The target is a DUF3791 domain-containing protein from Lachnospiraceae.

Target sequence: MSYQRRLINYTIACVNEFAEAFNLNVKEAYRYLRDFKGIEFLKDFYEEEYLLSFDNVVEDLQALCRRNGGTI

Starting nanobody, numbered sequentially along the chain: QVQLQESGGGLVQPGGSLRLSCAASGDTSSIVSVGWYRQAPGHQRELVAVKMPAGSTGYTESVKGRFTISRDNARKMVYLQMNSLKPEDTAVYYCNAKELDFSGPTSTKYDYWGQGTQVTVSS

Structure prediction before any mutation:
Amino acid sequence: MSYQRRLINYTIACVNEFAEAFNLNVKEAYRYLRDFKGIEFLKDFYEEEYLLSFDNVVEDLQALCRRNGGTI
Amino acid sequence: QVQLQESGGGLVQPGGSLRLSCAASGDTSSIVSVGWYRQAPGHQRELVAVKMPAGSTGYTESVKGRFTISRDNARKMVYLQMNSLKPEDTAVYYCNAKELDFSGPTSTKYDYWGQGTQVTVSS
Repeated sequence: MSYQRRLINYTIACVNEFAEAFNLNVKEAYRYLRDFKGIEFLKDFYEEEYLLSFDNVVEDLQALCRRNGGTI
Repeated sequence: QVQLQESGGGLVQPGGSLRLSCAASGDTSSIVSVGWYRQAPGHQRELVAVKMPAGSTGYTESVKGRFTISRDNARKMVYLQMNSLKPEDTAVYYCNAKELDFSGPTSTKYDYWGQGTQVTVSS
């Protein structure tokens, strides 16, 4: 599986976990993460975040998005 | 610009412990992750441990339960506590910090590396 395909699949999984953690539908979670730099963060830090549990990834996404103006 | 300096490497017997230290200097306000990498002769550099901004930590499988990364933000220090050392842990260990700069139209990632510190676990 190519790097780009693994990154896409991982990003989808992280968006789903974020949606579940904050009781959002997937579309809402994706838009929030996109708008507050969460999707860019996952692309740039894929290798590091992949070592973490999804619970920890969700915590990192929340913290990073809040640094960029997010309210969740 | 961030500068990193490792210390604490050395020679240790199997089952022993070492604590690596990494001092950071310069402007660390945009650092989003810190970590430790290692490189053994004939091998690629591999991520060993990482600490993310929310305090999450990750470890490569071979060191889980034996190594602990920690950070002292006030003193700009990063540590790697290495317990139950094995000969396969022998490598040069590098401190790493990653910055993500959002000021431009897209984010820019910068990597900062220390010079490395040798850890040798005698068999």

All structures and binding outcomes here were computed with a model, not measured.

The first candidate put alanine in place of the binder's Ser33 and leucine in place of Ser56, and was predicted to bind far worse. Ser33 had only grazed the target's Phe45, while Ser56 had rested against its Leu52 and Asn56. The model could not place the altered nanobody reliably, so contacts offered no explanation.

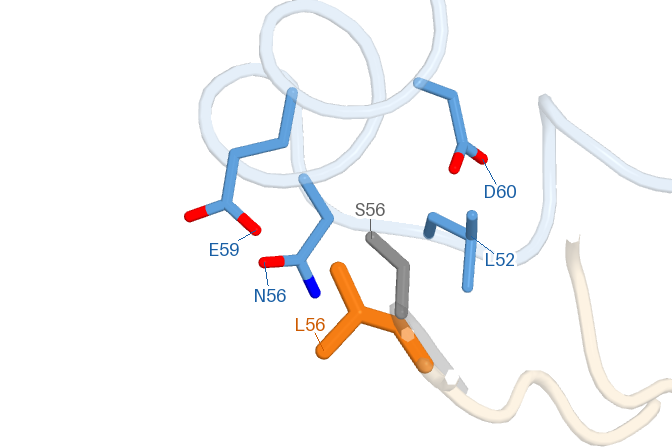
Leucine in place of Ser56 near the target's Leu52 and Asn56, with the old side chain gray, the new one orange and target residues blue. The close-ups each come from a single predicted structure, whose polar contacts are dashed; the text follows the consensus of the predictions, so the two can differ.

With leucine in place of both Ala54 and Gly58 in CDR2, computed binding fell steeply. Ala54 had lain against the target's Glu59 and Asp60, and Gly58 had brushed its Leu51 and Leu52. Crowding was possible, but again no dependable binding geometry emerged.

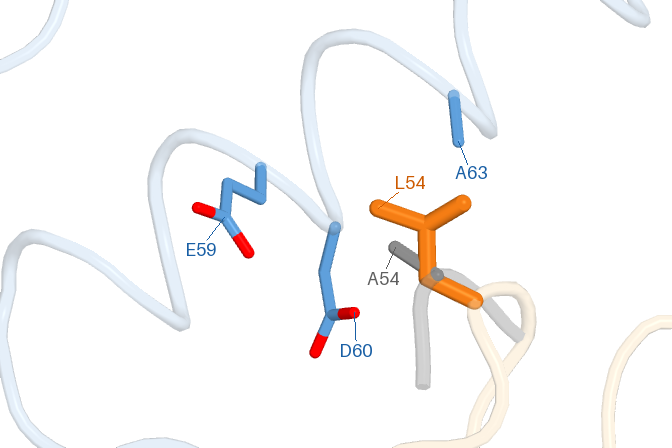
Leucine in place of Ala54, with the target's Glu59, Asp60 and Ala63.

Proline in place of Ser56 left computed binding essentially unchanged. It kept the contacts with the target's Leu52 and Asn56, suggesting that the serine hydroxyl was dispensable.

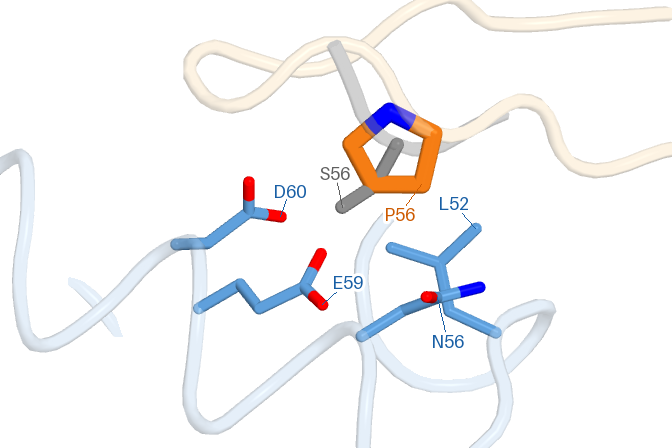
Proline in place of Ser56, with the target's Leu52 and Asn56.

Arginine in place of Met52 was disfavored by the calculation. Methionine had spanned the target's Phe41, Phe45, Glu48, Glu49 and Leu52. Arginine kept only Phe41 among these as a packing partner, though it formed salt bridges to Glu49 and Asp60. The ion pairs may not have repaid the cost of stripping water from a charge in this partly nonpolar spot.

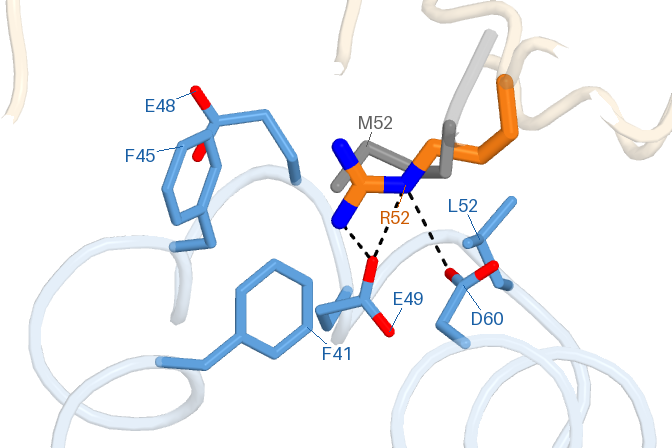
Arginine in place of Met52, with the target's Phe41, Glu49 and Asp60.

In CDR3, tyrosine in place of Phe102 and phenylalanine in place of Ser107 made little difference to computed binding. Tyrosine gave up the target's Lys37 but hydrogen-bonded to its Arg67. Phenylalanine traded serine's hydrogen bonds with Glu40 and Asp44 for packing against Lys37, Glu40 and Leu64. Gains and losses may have cancelled.

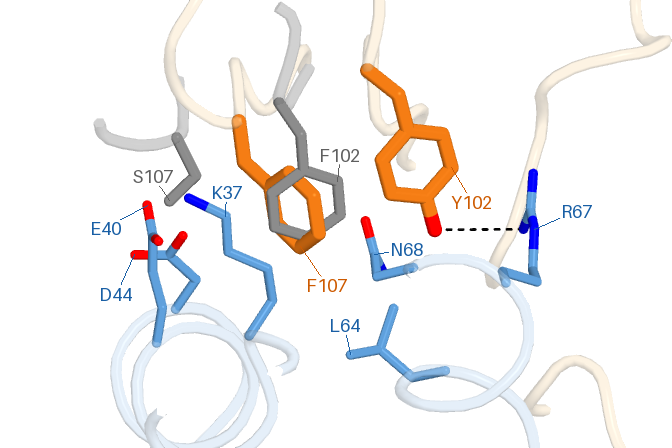
Tyrosine in place of Phe102 and phenylalanine in place of Ser107, with the target's Lys37, Glu40, Leu64 and Arg67.

Histidine in place of Ser107 was predicted to bind about equally well. It still hydrogen-bonded to the target's Asp44 and now leaned on Glu40, apparently an even exchange. The starting nanobody remained the current lead.

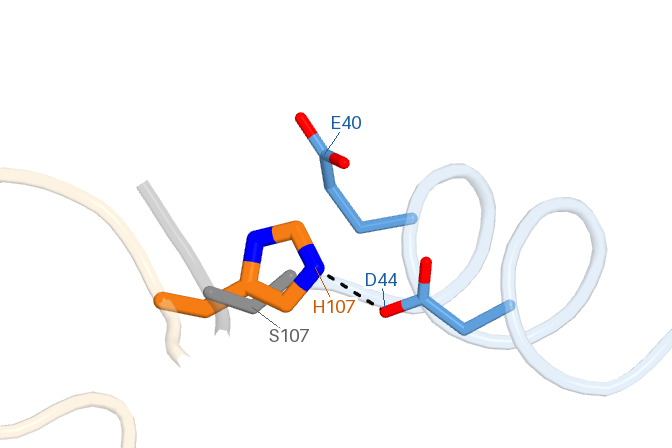
Histidine in place of Ser107, with the target's Glu40 and Asp44.

Phenylalanine in place of Tyr59, together with tryptophan in place of Leu100, raised computed binding. Position 59 hardly reached the target's Leu51 either way. Leu100 had touched the target's Phe41, Asp44 and Phe45; tryptophan kept these, added Lys37, Glu40 and Leu64, and hydrogen-bonded to Asp44. A broad ring with an NH donor plausibly suited this mix of aromatic and acidic residues, though the substitutions were not tested separately. Both were carried forward into the current lead.

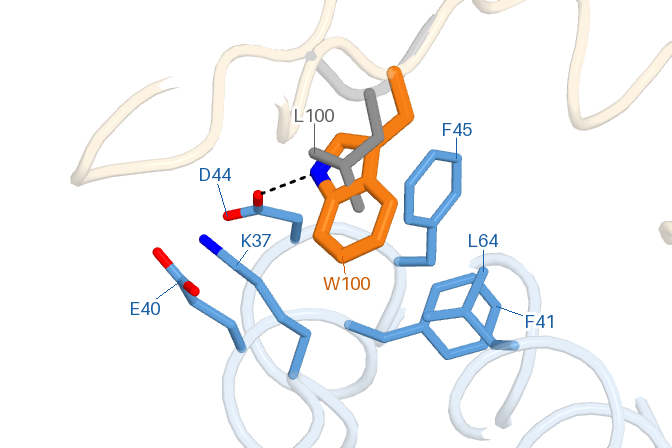
Tryptophan in place of Leu100, with the target's Phe41, Asp44, Phe45 and Leu64.

The next candidate, with threonine in place of Val32 and histidine in place of Phe102, was favored by the calculation. Threonine sat against the target's Phe45 as valine had. Phe102 had rested on the target's Lys37, Arg67 and Asn68, whereas histidine hydrogen-bonded to Asn68 and, through the backbone, to Lys37. A polar ring may have matched those polar neighbors better, but credit could not be divided. The current lead took both substitutions.

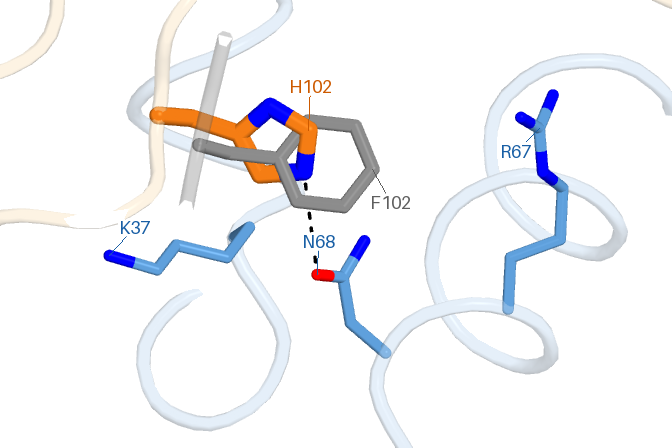
Histidine in place of Phe102, with the target's Lys37, Arg67 and Asn68.

Computed binding went down with glycine in place of Ser33 and histidine in place of Lys98. Glycine lost serine's faint contacts. Histidine still lay against the target's Phe45 and Glu48, but lysine's salt bridge to Glu48 became a hydrogen bond. The binder's Asp111 also ended up near Glu48, so the lysine may have been buffering two negative charges.

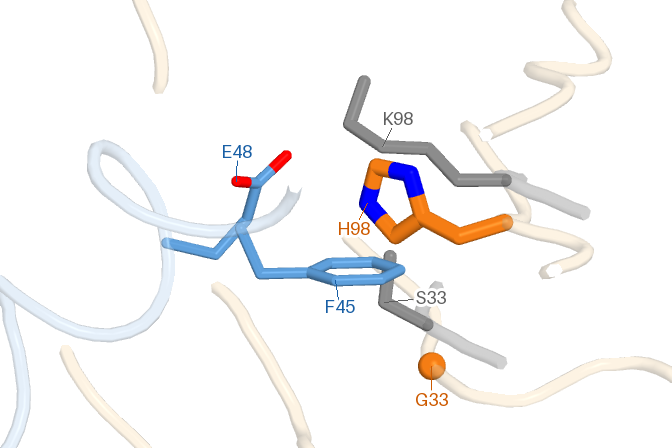
Glycine in place of Ser33 and histidine in place of Lys98, with the target's Phe45 and Glu48.

Leucine in place of Lys98, paired with proline in place of Gly104, was predicted to bind worse. Leucine preserved the packing on the target's Phe45 and Glu48 but could not form the salt bridge. Proline lost glycine's backbone hydrogen bond to the target's Lys37. Either loss could have contributed.

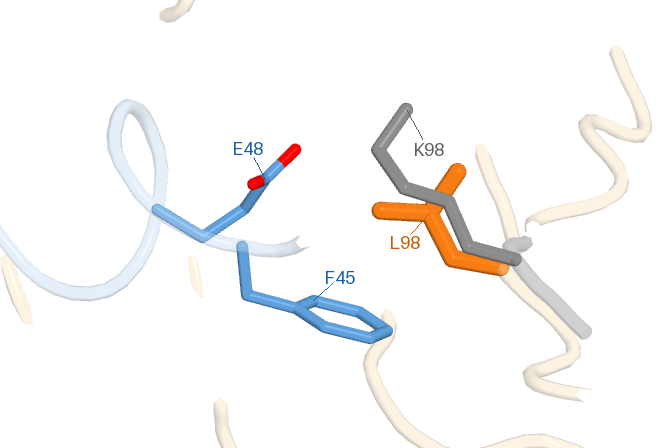
Leucine in place of Lys98, with the target's Phe45 and Glu48.

Histidine in place of Met52 and arginine in place of Lys98 were strongly disfavored. Histidine hydrogen-bonded to the target's Glu49 but left its Phe41 and Phe45. Arginine retained the Glu48 salt bridge, yet the binder's Thr32 and Lys109 also came away from Phe45. Keeping the charge was evidently not enough, perhaps because the fit around that ring loosened.

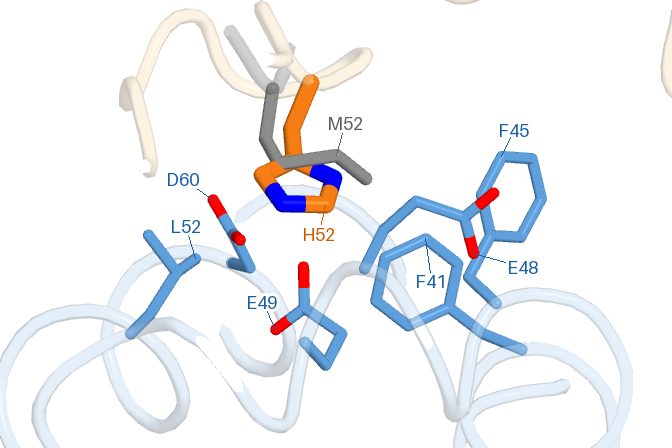
Histidine in place of Met52, with the target's Phe41, Phe45 and Glu49.

Glycine in place of Met52 barely moved computed binding. Methionine's packing disappeared, but the neighboring Pro53 settled against the target's Phe41 and Asp60 and made a backbone hydrogen bond to Arg67. The loop seemed able to compensate for a missing side chain. The current lead kept methionine.

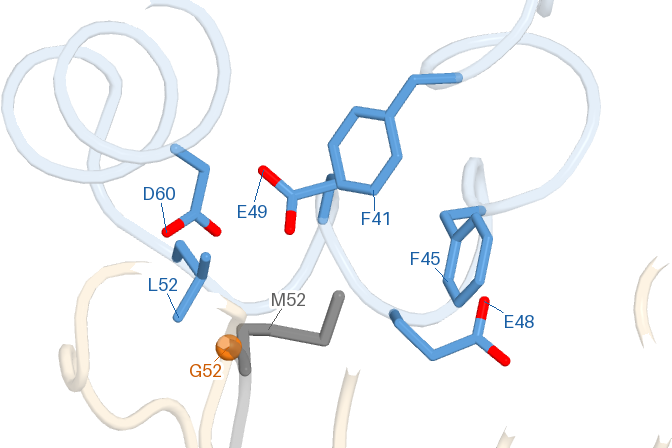
Glycine in place of Met52, with the target's Phe41, Phe45 and Asp60.

A candidate with leucine in place of Val50 and tyrosine in place of Trp100 was predicted to bind much worse. Leucine met the target's Glu48 as valine had, and tyrosine kept all of tryptophan's partners except Glu40. However, the binder's Thr32 lost Phe45 and its Met52 lost Phe41 and Glu48, hinting that the damage spread beyond the substituted positions.

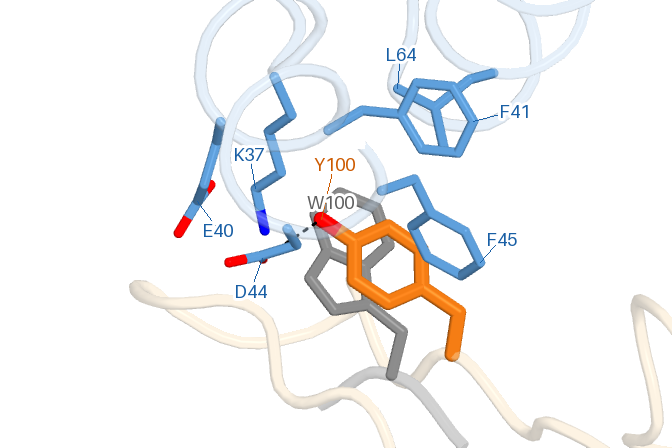
Tyrosine in place of Trp100, with the target's Glu40, Phe41, Asp44 and Phe45.

Computed binding held roughly steady with alanine in place of Gly58 and leucine in place of Trp100. Leucine gave up the target's Glu40 and Leu64 and the hydrogen bond to Asp44, while alanine gained packing on its Glu48, Leu51 and Leu52. That gain, with new contacts from CDR1, may have offset the smaller side chain at position 100. Neither substitution was kept.

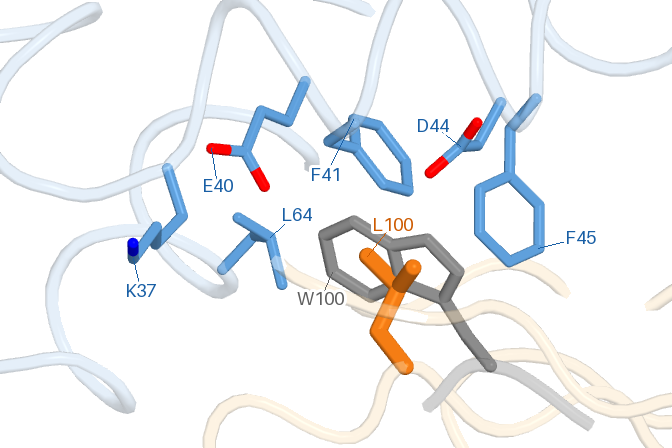
Leucine in place of Trp100, with the target's Glu40, Phe41, Asp44 and Leu64.

With phenylalanine in place of Pro53, computed binding rose sharply. Proline had scarcely reached the target's Arg67, whereas the aromatic ring lay against its Phe41, Asp60, Ala63, Leu64 and Arg67, probably covering a largely nonpolar patch that had been underused. The binder's framework residues Tyr37 and Leu47 also engaged the target's Glu47. This single substitution was carried into the current lead.

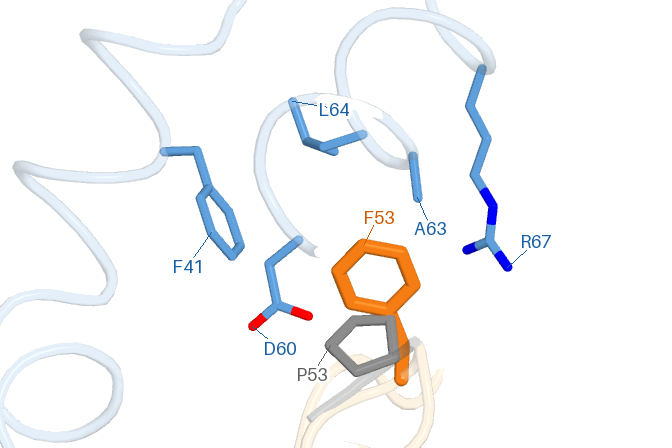
Phenylalanine in place of Pro53, with the target's Phe41, Asp60, Ala63, Leu64 and Arg67.

Tryptophan in place of Val50 and asparagine in place of Ser107 were heavily disfavored by the calculation. Tryptophan added the target's Leu52 to valine's partners, Glu48 and Leu51, but the binder's Tyr37 lost Glu47 and its Leu47 lost Leu51. The bulky ring may have pushed the framework away. Asparagine also failed to keep serine's hydrogen bonds to the target's Glu40 and Asp44.

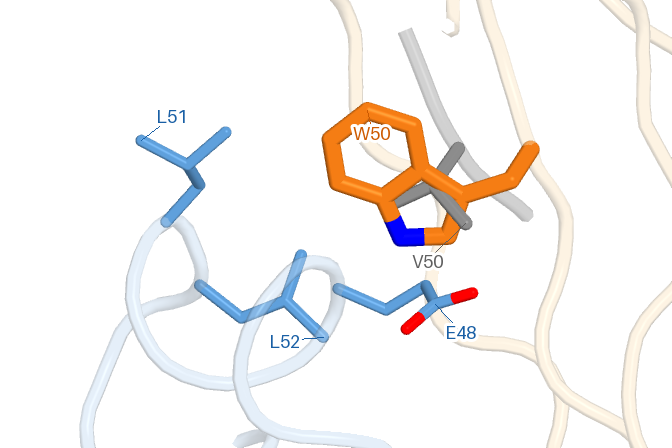
Tryptophan in place of Val50, with the target's Glu48, Leu51 and Leu52.

Lysine in place of Ser33, combined with threonine in place of Met52, sent computed binding far down. Lysine reached the target's Phe41 and Phe45 and formed salt bridges with Glu49 and Asp60. Threonine hydrogen-bonded to Asp60 but lost Phe41 and Glu48, and the framework let go of Glu47. As with arginine at position 52, pairing with Glu49 and Asp60 may have cost more than it returned.

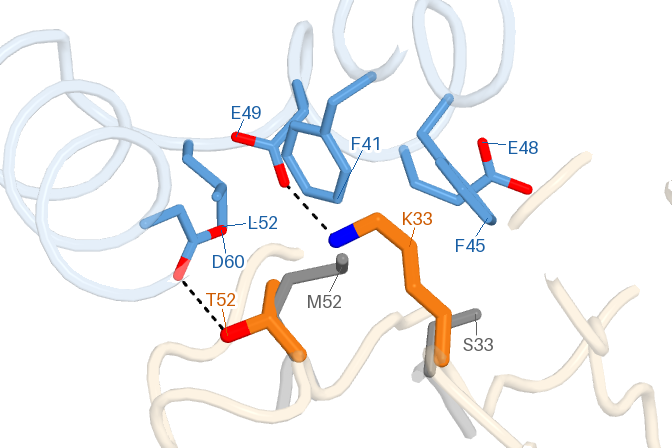
Lysine in place of Ser33 and threonine in place of Met52, with the target's Phe41, Glu49 and Asp60.

Asparagine in place of Phe53 was predicted to bind worse. The small polar side chain only brushed the target's Arg67 and no longer covered Phe41, Asp60, Ala63 or Leu64, supporting the idea that the ring's packing mattered.

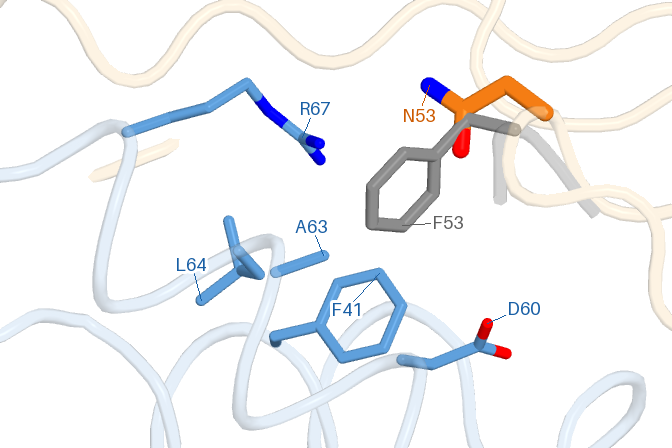
Asparagine in place of Phe53, with the target's Phe41, Ala63, Leu64 and Arg67.

Arginine in place of Met52 with leucine in place of Trp100 produced a large drop in computed binding. Arginine again bridged to the target's Glu49 and Asp60, while leucine retained only Phe45 among tryptophan's partners. A poorly placed charge and diminished packing probably both contributed.

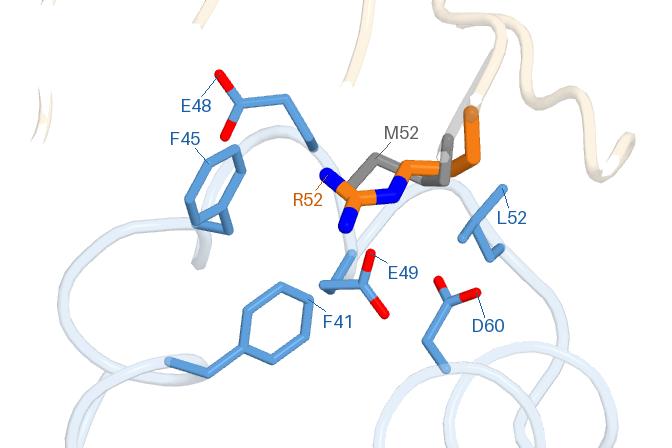
Arginine in place of Met52, with the target's Phe41, Glu49 and Asp60.

The best design overall carried Thr32, Phe53, Phe59, Trp100 and His102. It had a confidently modelled interface and was predicted to bind far better than the starting nanobody.

Final sequence: QVQLQESGGGLVQPGGSLRLSCAASGDTSSITSVGWYRQAPGHQRELVAVKMFAGSTGFTESVKGRFTISRDNARKMVYLQMNSLKPEDTAVYYCNAKEWDHSGPTSTKYDYWGQGTQVTVSS

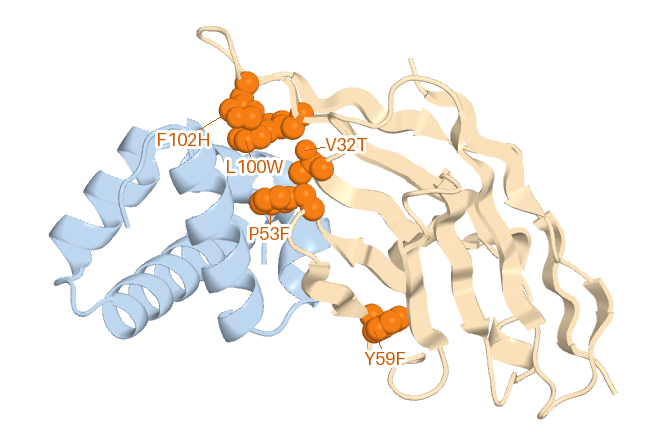
The final complex, with the target pale blue, the binder pale orange and side chains that differ from the start as orange spheres.

For this target, the predictions favor aromatic coverage of the surface around its Phe41, Phe45 and Leu64. The clearest case is phenylalanine at binder position 53. Tryptophan at 100, which also hydrogen-bonds to the target's Asp44, and histidine at 102, facing its Lys37 and Asn68, both belonged to favored pairs, although a return to leucine at 100 was tolerated alongside alanine at 58. The calculations also support keeping lysine at 98 against the target's Glu48, a compact valine at 50, and methionine or glycine at 52. Position 56 accepted proline, and position 107 accepted serine or histidine beside the target's Glu40 and Asp44.

The predictions discourage a small polar residue at 53, positive charges aimed at the target's Glu49 and Asp60 and, on the weaker evidence of paired substitutions, extra bulk at 50 or leucine at 54, 56 or 58. Although this surface is rich in acidic residues, no candidate that added salt bridges to it was predicted to bind better.